The target was a Rap1a immunity protein domain-containing protein from Alphaproteobacteria, possibly a single domain of it, with the sequence: MRKAFYLLSITIVMCLNFEKANSDQWYKGGSAPFTVRDYAVACSKKSGIWINFCLAYIQGVRDYARDLNDAGYTQLFLTGRGQLFCLPKNIPLAELRNVFLLWANENPKSWNLVGASGIASAFAETWPCKLGK

The starting binder was a nanobody of 118 residues: QVQLVESGGGLVRPGGSLRLSCAASGSIDDIIAMGWYRQAPGKQRELVARITSSGYIKYADSVKGRFTISRDNAKNAVYLQMNSLKPEDTAVYYCNALRTGEGIQSYWGQGTQVTVSS

In silico complex, binder last:
């Protein structure tokens, strides 16, 4: 009985601490980035604040990469393989989201990576740049 | 709430061809990719090929140049054309669909046997 109560109490505290720690860390201005898992969860929502957060973040990655590529900085994006990515000009954000979600599903070992690194890896796999262009 | 209906497996001699078909029905609006995995006896299930709803394709290295995945968006169907078949392609082939909306959900067909033997 005492061990069962202890195990239940630990489980409840771990769940509450997990959610609270993630929220407090973000609101307190902590520097820890969201992970691939965090973005995969957000990007898999149908509606609400988290899918909007996902799409805005992906838009930021897209716009920054295009600005750097247009300026000729082809070596500034690091991926898990050191590859750059070159997105099509008119690709919808929904397609970028779907490519990232598919990549996350295929790469469970990468779920604890920094989210931007995982997103960049997904795009580099799908849209590699030609070197020297 | 996605149902996958697959067909086209069978027995073929090395160098032969088969075409697998898979059609999705049910809650298909949120399907972001469909494809084929295979599992040989005593081995783990492995990706063969998949195609996104927008047409972006990935192949396993072992099948590049021999297999072609395609999709018919109007029928929500995917096809795997398998040419130059080898004995090592012998496996149960499973259709897979990946759906979003409330997390990431994976759906599987019943599997179809492909046997390549001389």

Residues are numbered sequentially along each chain, not by an antibody scheme. The site was largely helical, centred on the target's stretch from Glu95 to Glu106. The binder's CDR1 and CDR3 lay against target Asn98, Leu101, Leu102 and Asn105 and reached Ser44 and Lys46, while CDR2 met Ile91, Glu95, Glu106 and the run from Glu125 to Trp127. All structures were computed, and every effect on binding reflects a model's assessment of the interface, not a measurement. Each step altered the baseline, meaning the best design up to that point.

As a result of Asp30→Ser/Glu102→Gly, predicted affinity held steady. In CDR1, Ser30 gave up the aspartate's salt bridge with target Lys46. In CDR3, Glu102 had only grazed target Ser44 and Lys45, whereas Gly102 and its neighbour Gly103 formed backbone hydrogen bonds with Ser44. Either the salt bridge mattered little or the new bonds offset its loss. The starting design remained the baseline.

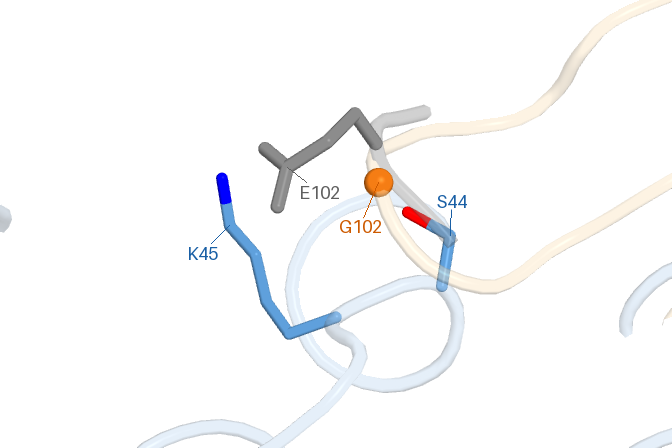
Glu102→Gly near target Ser44 and Lys45, with the old side chain in gray, the new in orange and target residues in blue. Throughout, dashed lines are the polar contacts of just the one model drawn; a bond that most other predictions lack is treated as absent in the text.

The computed verdict on Tyr56→Gly/Gly101→Lys was sharply reduced binding. The ring of CDR2 Tyr56 had rested against target Ile91, Thr126 and Trp127, and the backbone of CDR3 Gly101 had bonded to target Ser44. The variant could not be placed reliably. Removing the ring or restricting a flexible glycine might each have been responsible, and neither swap was kept.

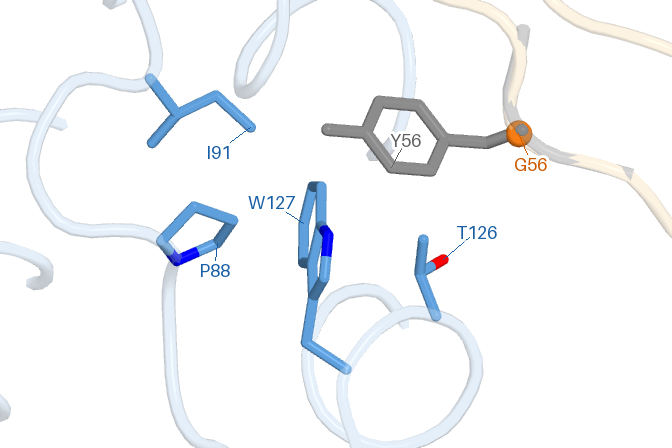
Tyr56→Gly laid onto the earlier pose, with target Ile91, Thr126 and Trp127.

For Gly103→Phe/Ser106→Asn, both in CDR3, modelled affinity was essentially unaltered. Phe103 merely brushed target Ser44, as the glycine had, so its ring found little to cover. Asn106 gained a hydrogen bond to target Asn105 without evident benefit, and the baseline stood.

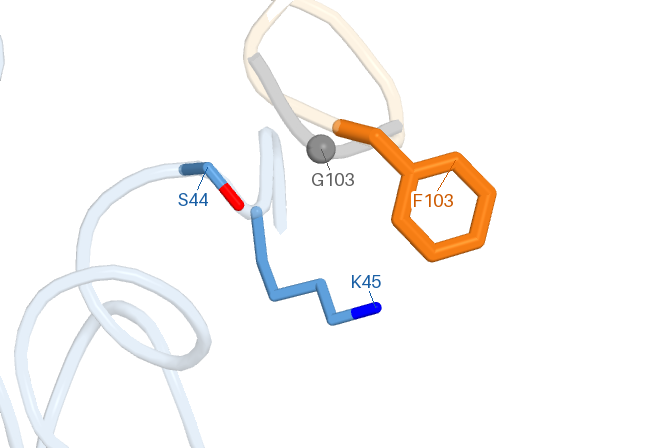
Gly103→Phe beside target Ser44 and Lys45.

With Arg50→Leu/Gly101→Asp, predicted affinity fell steeply. CDR2 Arg50 had lain against target Leu102 and formed salt bridges with Glu106 and Glu125, which leucine cannot do. Binder Gly101, the backbone partner of target Ser44, also acquired a charged side chain. No dependable complex emerged to separate these effects, and the pair was discarded.

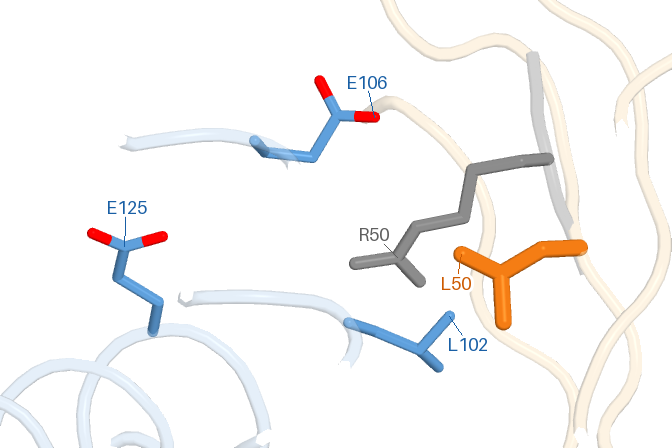
Arg50→Leu with target Leu102, Glu106 and Glu125.

The verdict on Tyr56→Phe/Leu98→Phe/Glu102→Gly was little change in computed binding. Phe56 kept target Thr126 and Trp127 and exchanged Ile91 for Glu95, suggesting that the hydroxyl was dispensable. In CDR3, Phe98 added target Leu101 to the leucine's contacts with Leu102 and Asn105, Gly102 stayed peripheral, and Gly101 lost its bond to target Ser44. These swaps were not retained.

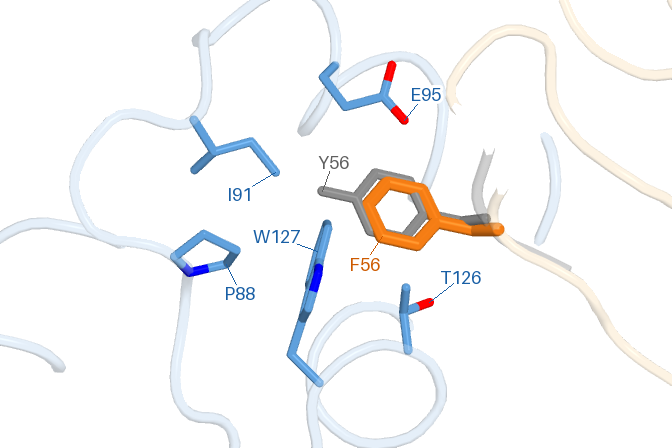
Tyr56→Phe among target Ile91, Glu95, Thr126 and Trp127.

Under Lys58→Asn/Leu98→Thr/Thr100→Gln, modelled affinity was severely compromised. CDR2 Lys58 had paired with target Glu106 and Glu125, Leu98 had covered target Leu102 and Asn105, and CDR3 Thr100 had skimmed target Ser44 and Leu101. Losing both a charge and a hydrophobic contact was plausibly too costly, although the variant gave no trustworthy arrangement to inspect. The baseline was unchanged.

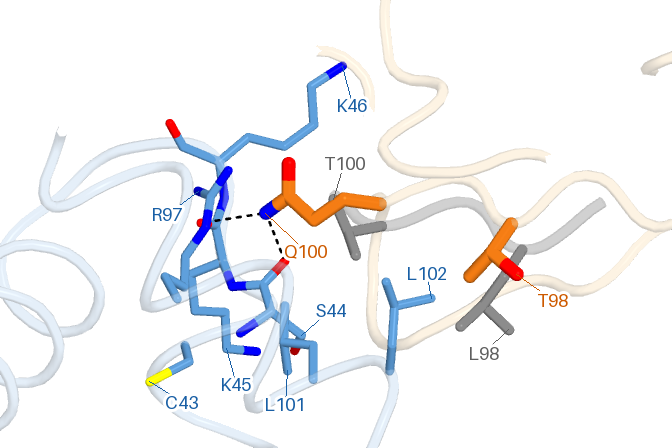
Thr100→Gln and Leu98→Thr near target Ser44, Leu101 and Leu102.

As a result of Asp30→Ser/Ser54→Leu/Lys58→Tyr, predicted affinity increased. Ser30 replaced the salt bridge to target Lys46 with a hydrogen bond. CDR2 Leu54 lost the serine's hydrogen bond to target Glu95 but lay against both Ala94 and Glu95. Tyr58 gave up the lysine's salt bridges, bonded to Glu95 and set its ring against target Thr126 and Trp127.

Nearby, binder Tyr56 moved from target Trp127 toward Pro92, while framework Tyr37 and CDR2 Ser53 gained hydrogen bonds to target Glu106 and Asn98, respectively. CDR2 seemed to have buried more nonpolar surface while still satisfying Glu95, though no swap was isolated. This variant became the baseline.

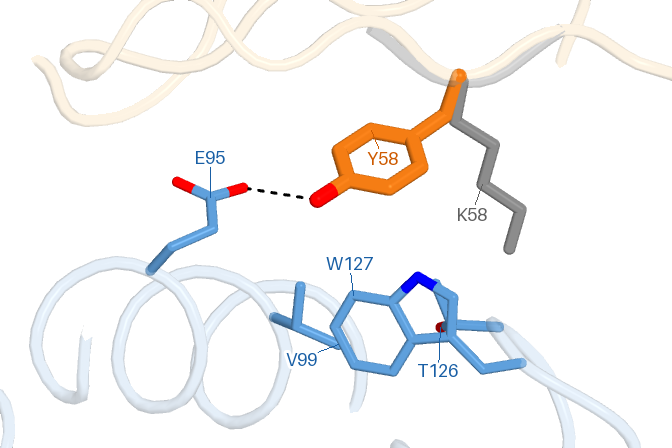
Lys58→Tyr with target Glu95, Thr126 and Trp127, the old binder laid onto the new pose.

The computed verdict on Asp29→Ser/Arg50→Lys was much weaker binding. CDR1 Asp29 lost only a marginal contact with target Lys46. Lys50 still touched target Leu102 but lacked the arginine's salt bridge with Glu106. The shorter reach of lysine offered a likely explanation, implying that positive charge alone was insufficient. Both swaps were dropped.

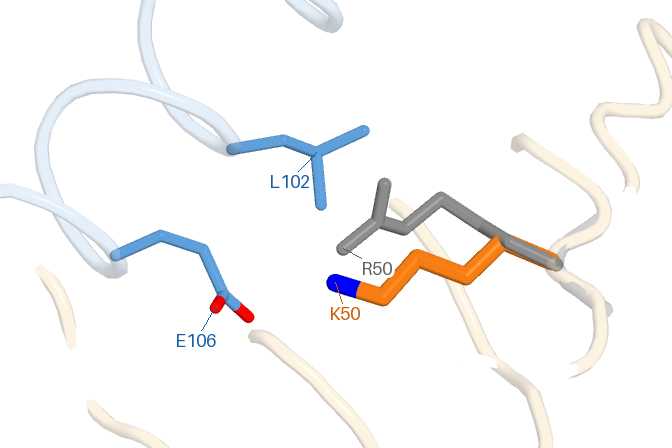
Arg50→Lys beside target Leu102 and Glu106.

For Tyr56→Asn/Tyr58→Phe/Thr100→Gln, expected affinity was far lower. Binder Tyr56 had covered target Ile91, Pro92 and Glu95, a surface that a small amide would fill poorly. Phe58 lacked the hydroxyl that had bonded to Glu95, and Gln100 replaced a threonine seated against target Ser44. The binding geometry became uncertain, and the baseline was retained.

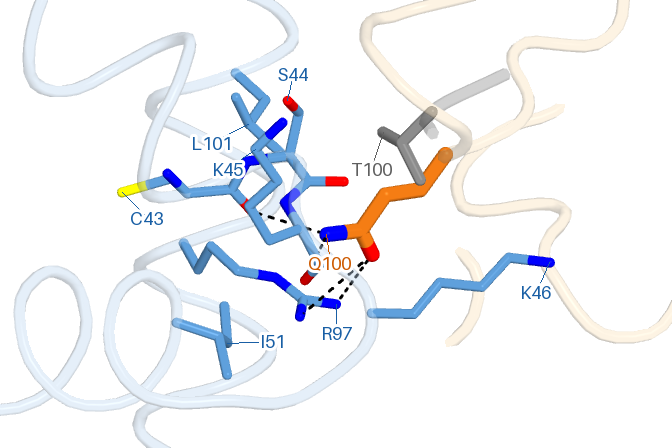
Thr100→Gln near target Ser44, Lys45 and Leu101.

Following Tyr56→Trp/Tyr58→Met, predicted affinity dropped heavily. Tryptophan may have been too bulky for the surface at target Ile91 and Pro92, while methionine offered neither a ring for Trp127 nor a hydroxyl for Glu95. Both readings remained conjecture, since the model did not settle on a complex. The tyrosines stayed.

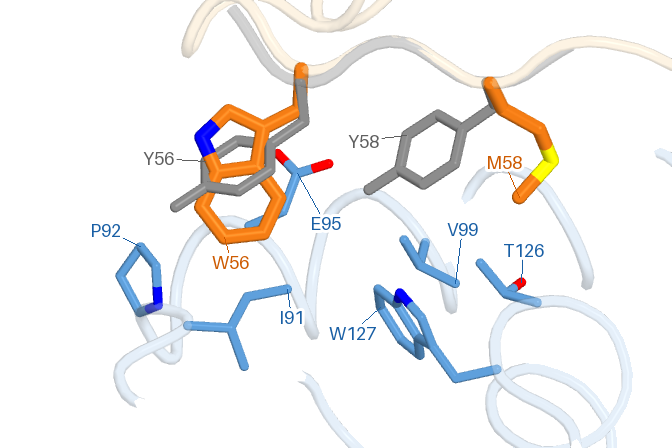
Tyr56→Trp and Tyr58→Met laid onto the earlier pose, with target Ile91, Pro92, Glu95 and Trp127.

The verdict on Ala33→Ile/Ser106→Thr was reduced binding in the model. CDR1 Ile33 touched target Leu102 as the alanine had, and Thr106 turned a faint contact with target Asn105 into a hydrogen bond. The contacts did not explain the decline, although the branched isoleucine may have been crowded. Neither swap was adopted.

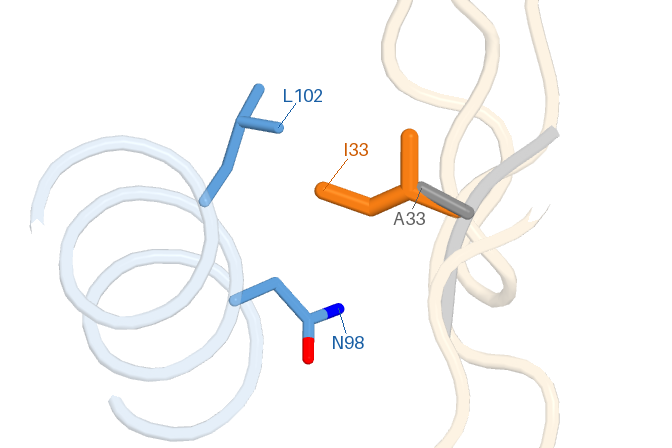
Ala33→Ile beside target Asn98 and Leu102.

With Tyr56→Asp/Gly103→Ile, computed affinity was badly impaired. Asp56 replaced the ring over target Ile91 and Pro92 with a negative charge near Glu95, probably an unfavourable exchange. Ile103 added a branched side chain where the glycine backbone had bonded to target Ser44. The variant had no credible docked arrangement and was set aside.

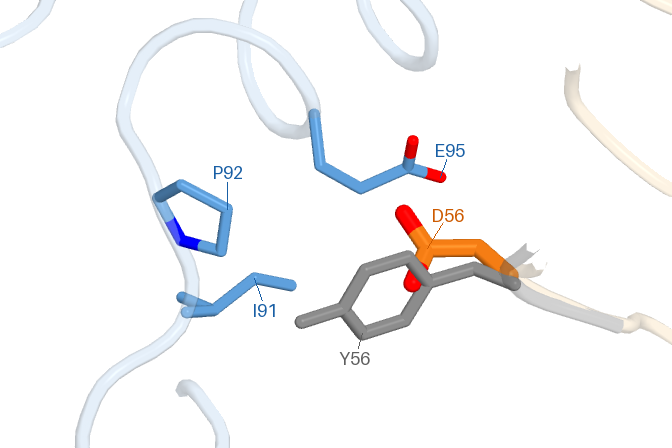
Tyr56→Asp laid onto the earlier pose, with target Ile91, Pro92 and Glu95.

As a result of Gly103→Phe/Ile104→Leu, predicted affinity rose. Phe103 exchanged the glycine's backbone bond to target Ser44 for contact with the hydrophobic Ala40, Val41 and Trp111. Leu104 kept target Leu101 and Asn105 and added Ala104. Binder Gly101 also released Ser44, while the backbone of binder Glu102 bonded to target Lys45.

The same phenylalanine had found no such patch in the third step, so its placement apparently depended on context, perhaps the neighbouring leucine or the remodelled CDR2. Both swaps entered the baseline.

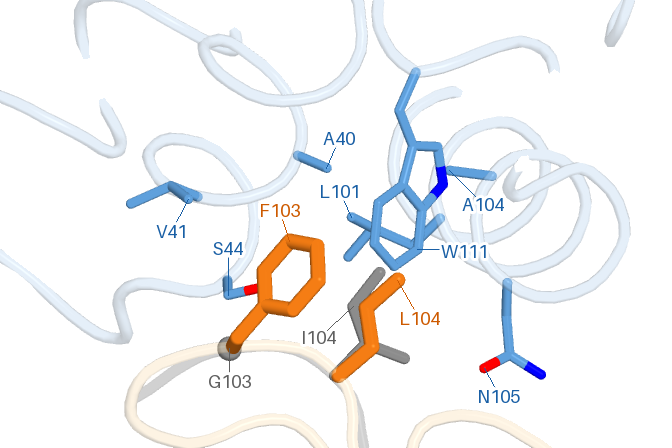
Gly103→Phe and Ile104→Leu against target Ala40, Val41, Leu101, Ala104 and Trp111.

The modelled verdict on Tyr58→Leu/Leu98→Glu/Leu104→Val was greatly reduced binding. Leu58 could not reproduce the tyrosine's bond to target Glu95, Glu98 brought a charge to the position covering target Leu102, and Val104 shortened the side chain facing target Leu101 and Ala104. Any of these could have contributed, as no reliable complex was obtained. The baseline stood.

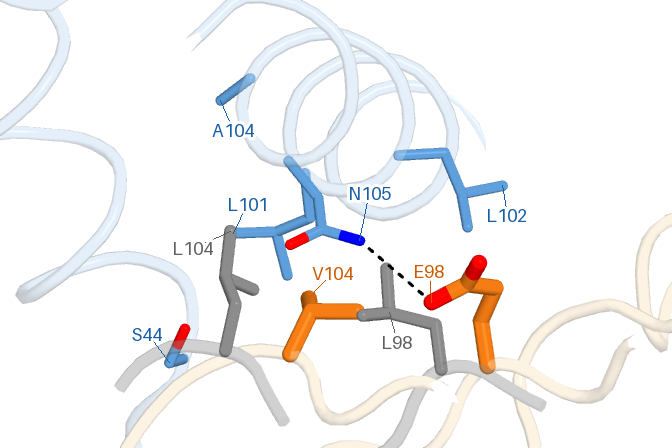
Leu104→Val and Leu98→Glu near target Leu101, Leu102, Ala104 and Asn105.

For Ile32→Val/Leu54→Phe, expected affinity was much poorer. In CDR1, the shorter Val32 kept target Asn98 but no longer reached Leu101. Phe54, despite its size, retained target Ala94 and lost Glu95. Close fit therefore seemed to matter more than hydrophobicity alone, and the pair was rejected.

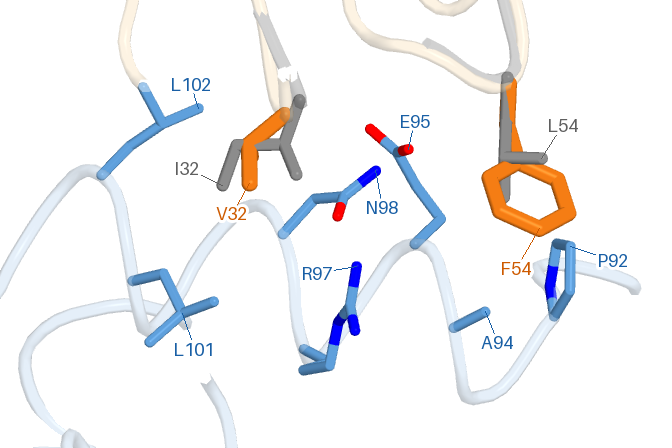
Leu54→Phe and Ile32→Val with target Ala94, Glu95, Asn98 and Leu101.

After Ile31→Val/Tyr56→Phe/Gln105→Arg, predicted affinity stayed about level. Binder positions 31 in CDR1 and 105 in CDR3 made no consistent contact before or after. Phe56 preserved the contacts with target Ile91, Pro92 and Glu95, again suggesting that the ring mattered more than the hydroxyl. Binder Gly101 and Ser106 gained hydrogen bonds to target Ser44 and Asn105, respectively, but the baseline was not displaced.

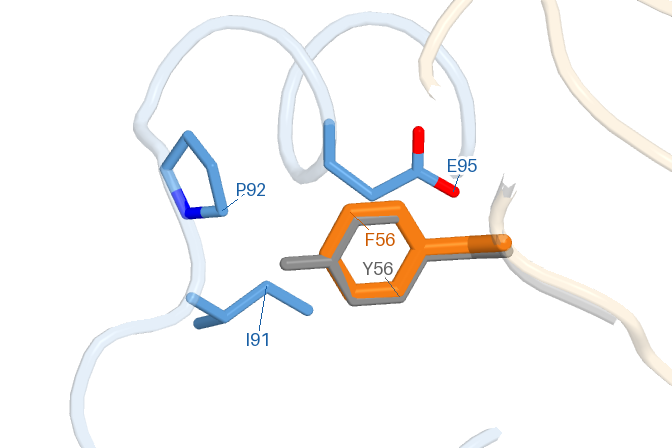
Tyr56→Phe against target Ile91, Pro92 and Glu95.

The best design overall thus carried Asp30→Ser/Ser54→Leu/Lys58→Tyr/Gly103→Phe/Ile104→Leu. It had a confidently modelled interface and was predicted to bind far better than the starting nanobody. Its sequence was: QVQLVESGGGLVRPGGSLRLSCAASGSIDSIIAMGWYRQAPGKQRELVARITSLGYIYYADSVKGRFTISRDNAKNAVYLQMNSLKPEDTAVYYCNALRTGEFLQSYWGQGTQVTVSS

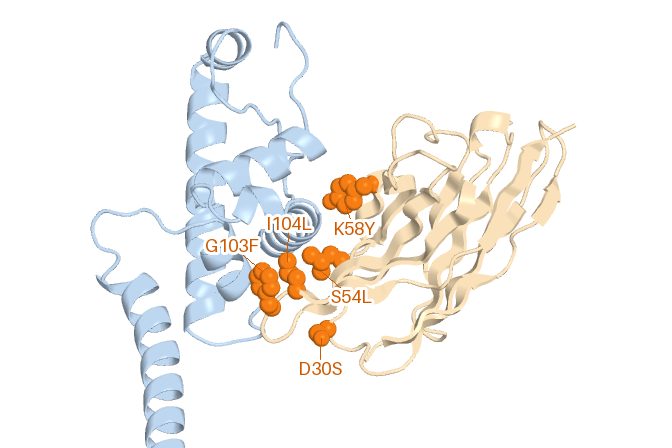
The final complex, with the target in pale blue, the binder in pale orange and side chains that differ from the start as orange spheres.

Taken together, the predictions favoured closely fitted nonpolar side chains along the target's central helix: binder Ile32, Ala33, Leu98 and Leu104 around target Leu101 and Leu102, with phenylalanine tolerated at 98. At one flank, binder Phe103 covered target Ala40, Val41 and Trp111. At the other, the preferred CDR2 had leucine at 54 against target Ala94, tyrosine or phenylalanine at 56 over Ile91 and Pro92, and tyrosine at 58 to meet Trp127 and bond to Glu95. Hydrogen bonds from binder Tyr37, Thr52 and Ser53 to target Glu106, Glu95 and Asn98, respectively, completed the surface. Arginine was best kept at binder position 50, although its salt bridge was not evident in the final model.

Because the swaps came in groups, the cautions applied to combinations. The predictions disfavoured designs with small, polar or oversized residues at binder position 56, replacements for Tyr58, polar residues at 98, glutamine at 100 or charges at 101, and those that shortened 32 or 104 or enlarged 33 or Leu54. Extra hydrogen bonds at the rim, to target Ser44 or Asn105, brought no evident gain, whereas both predicted improvements came with broader nonpolar contact.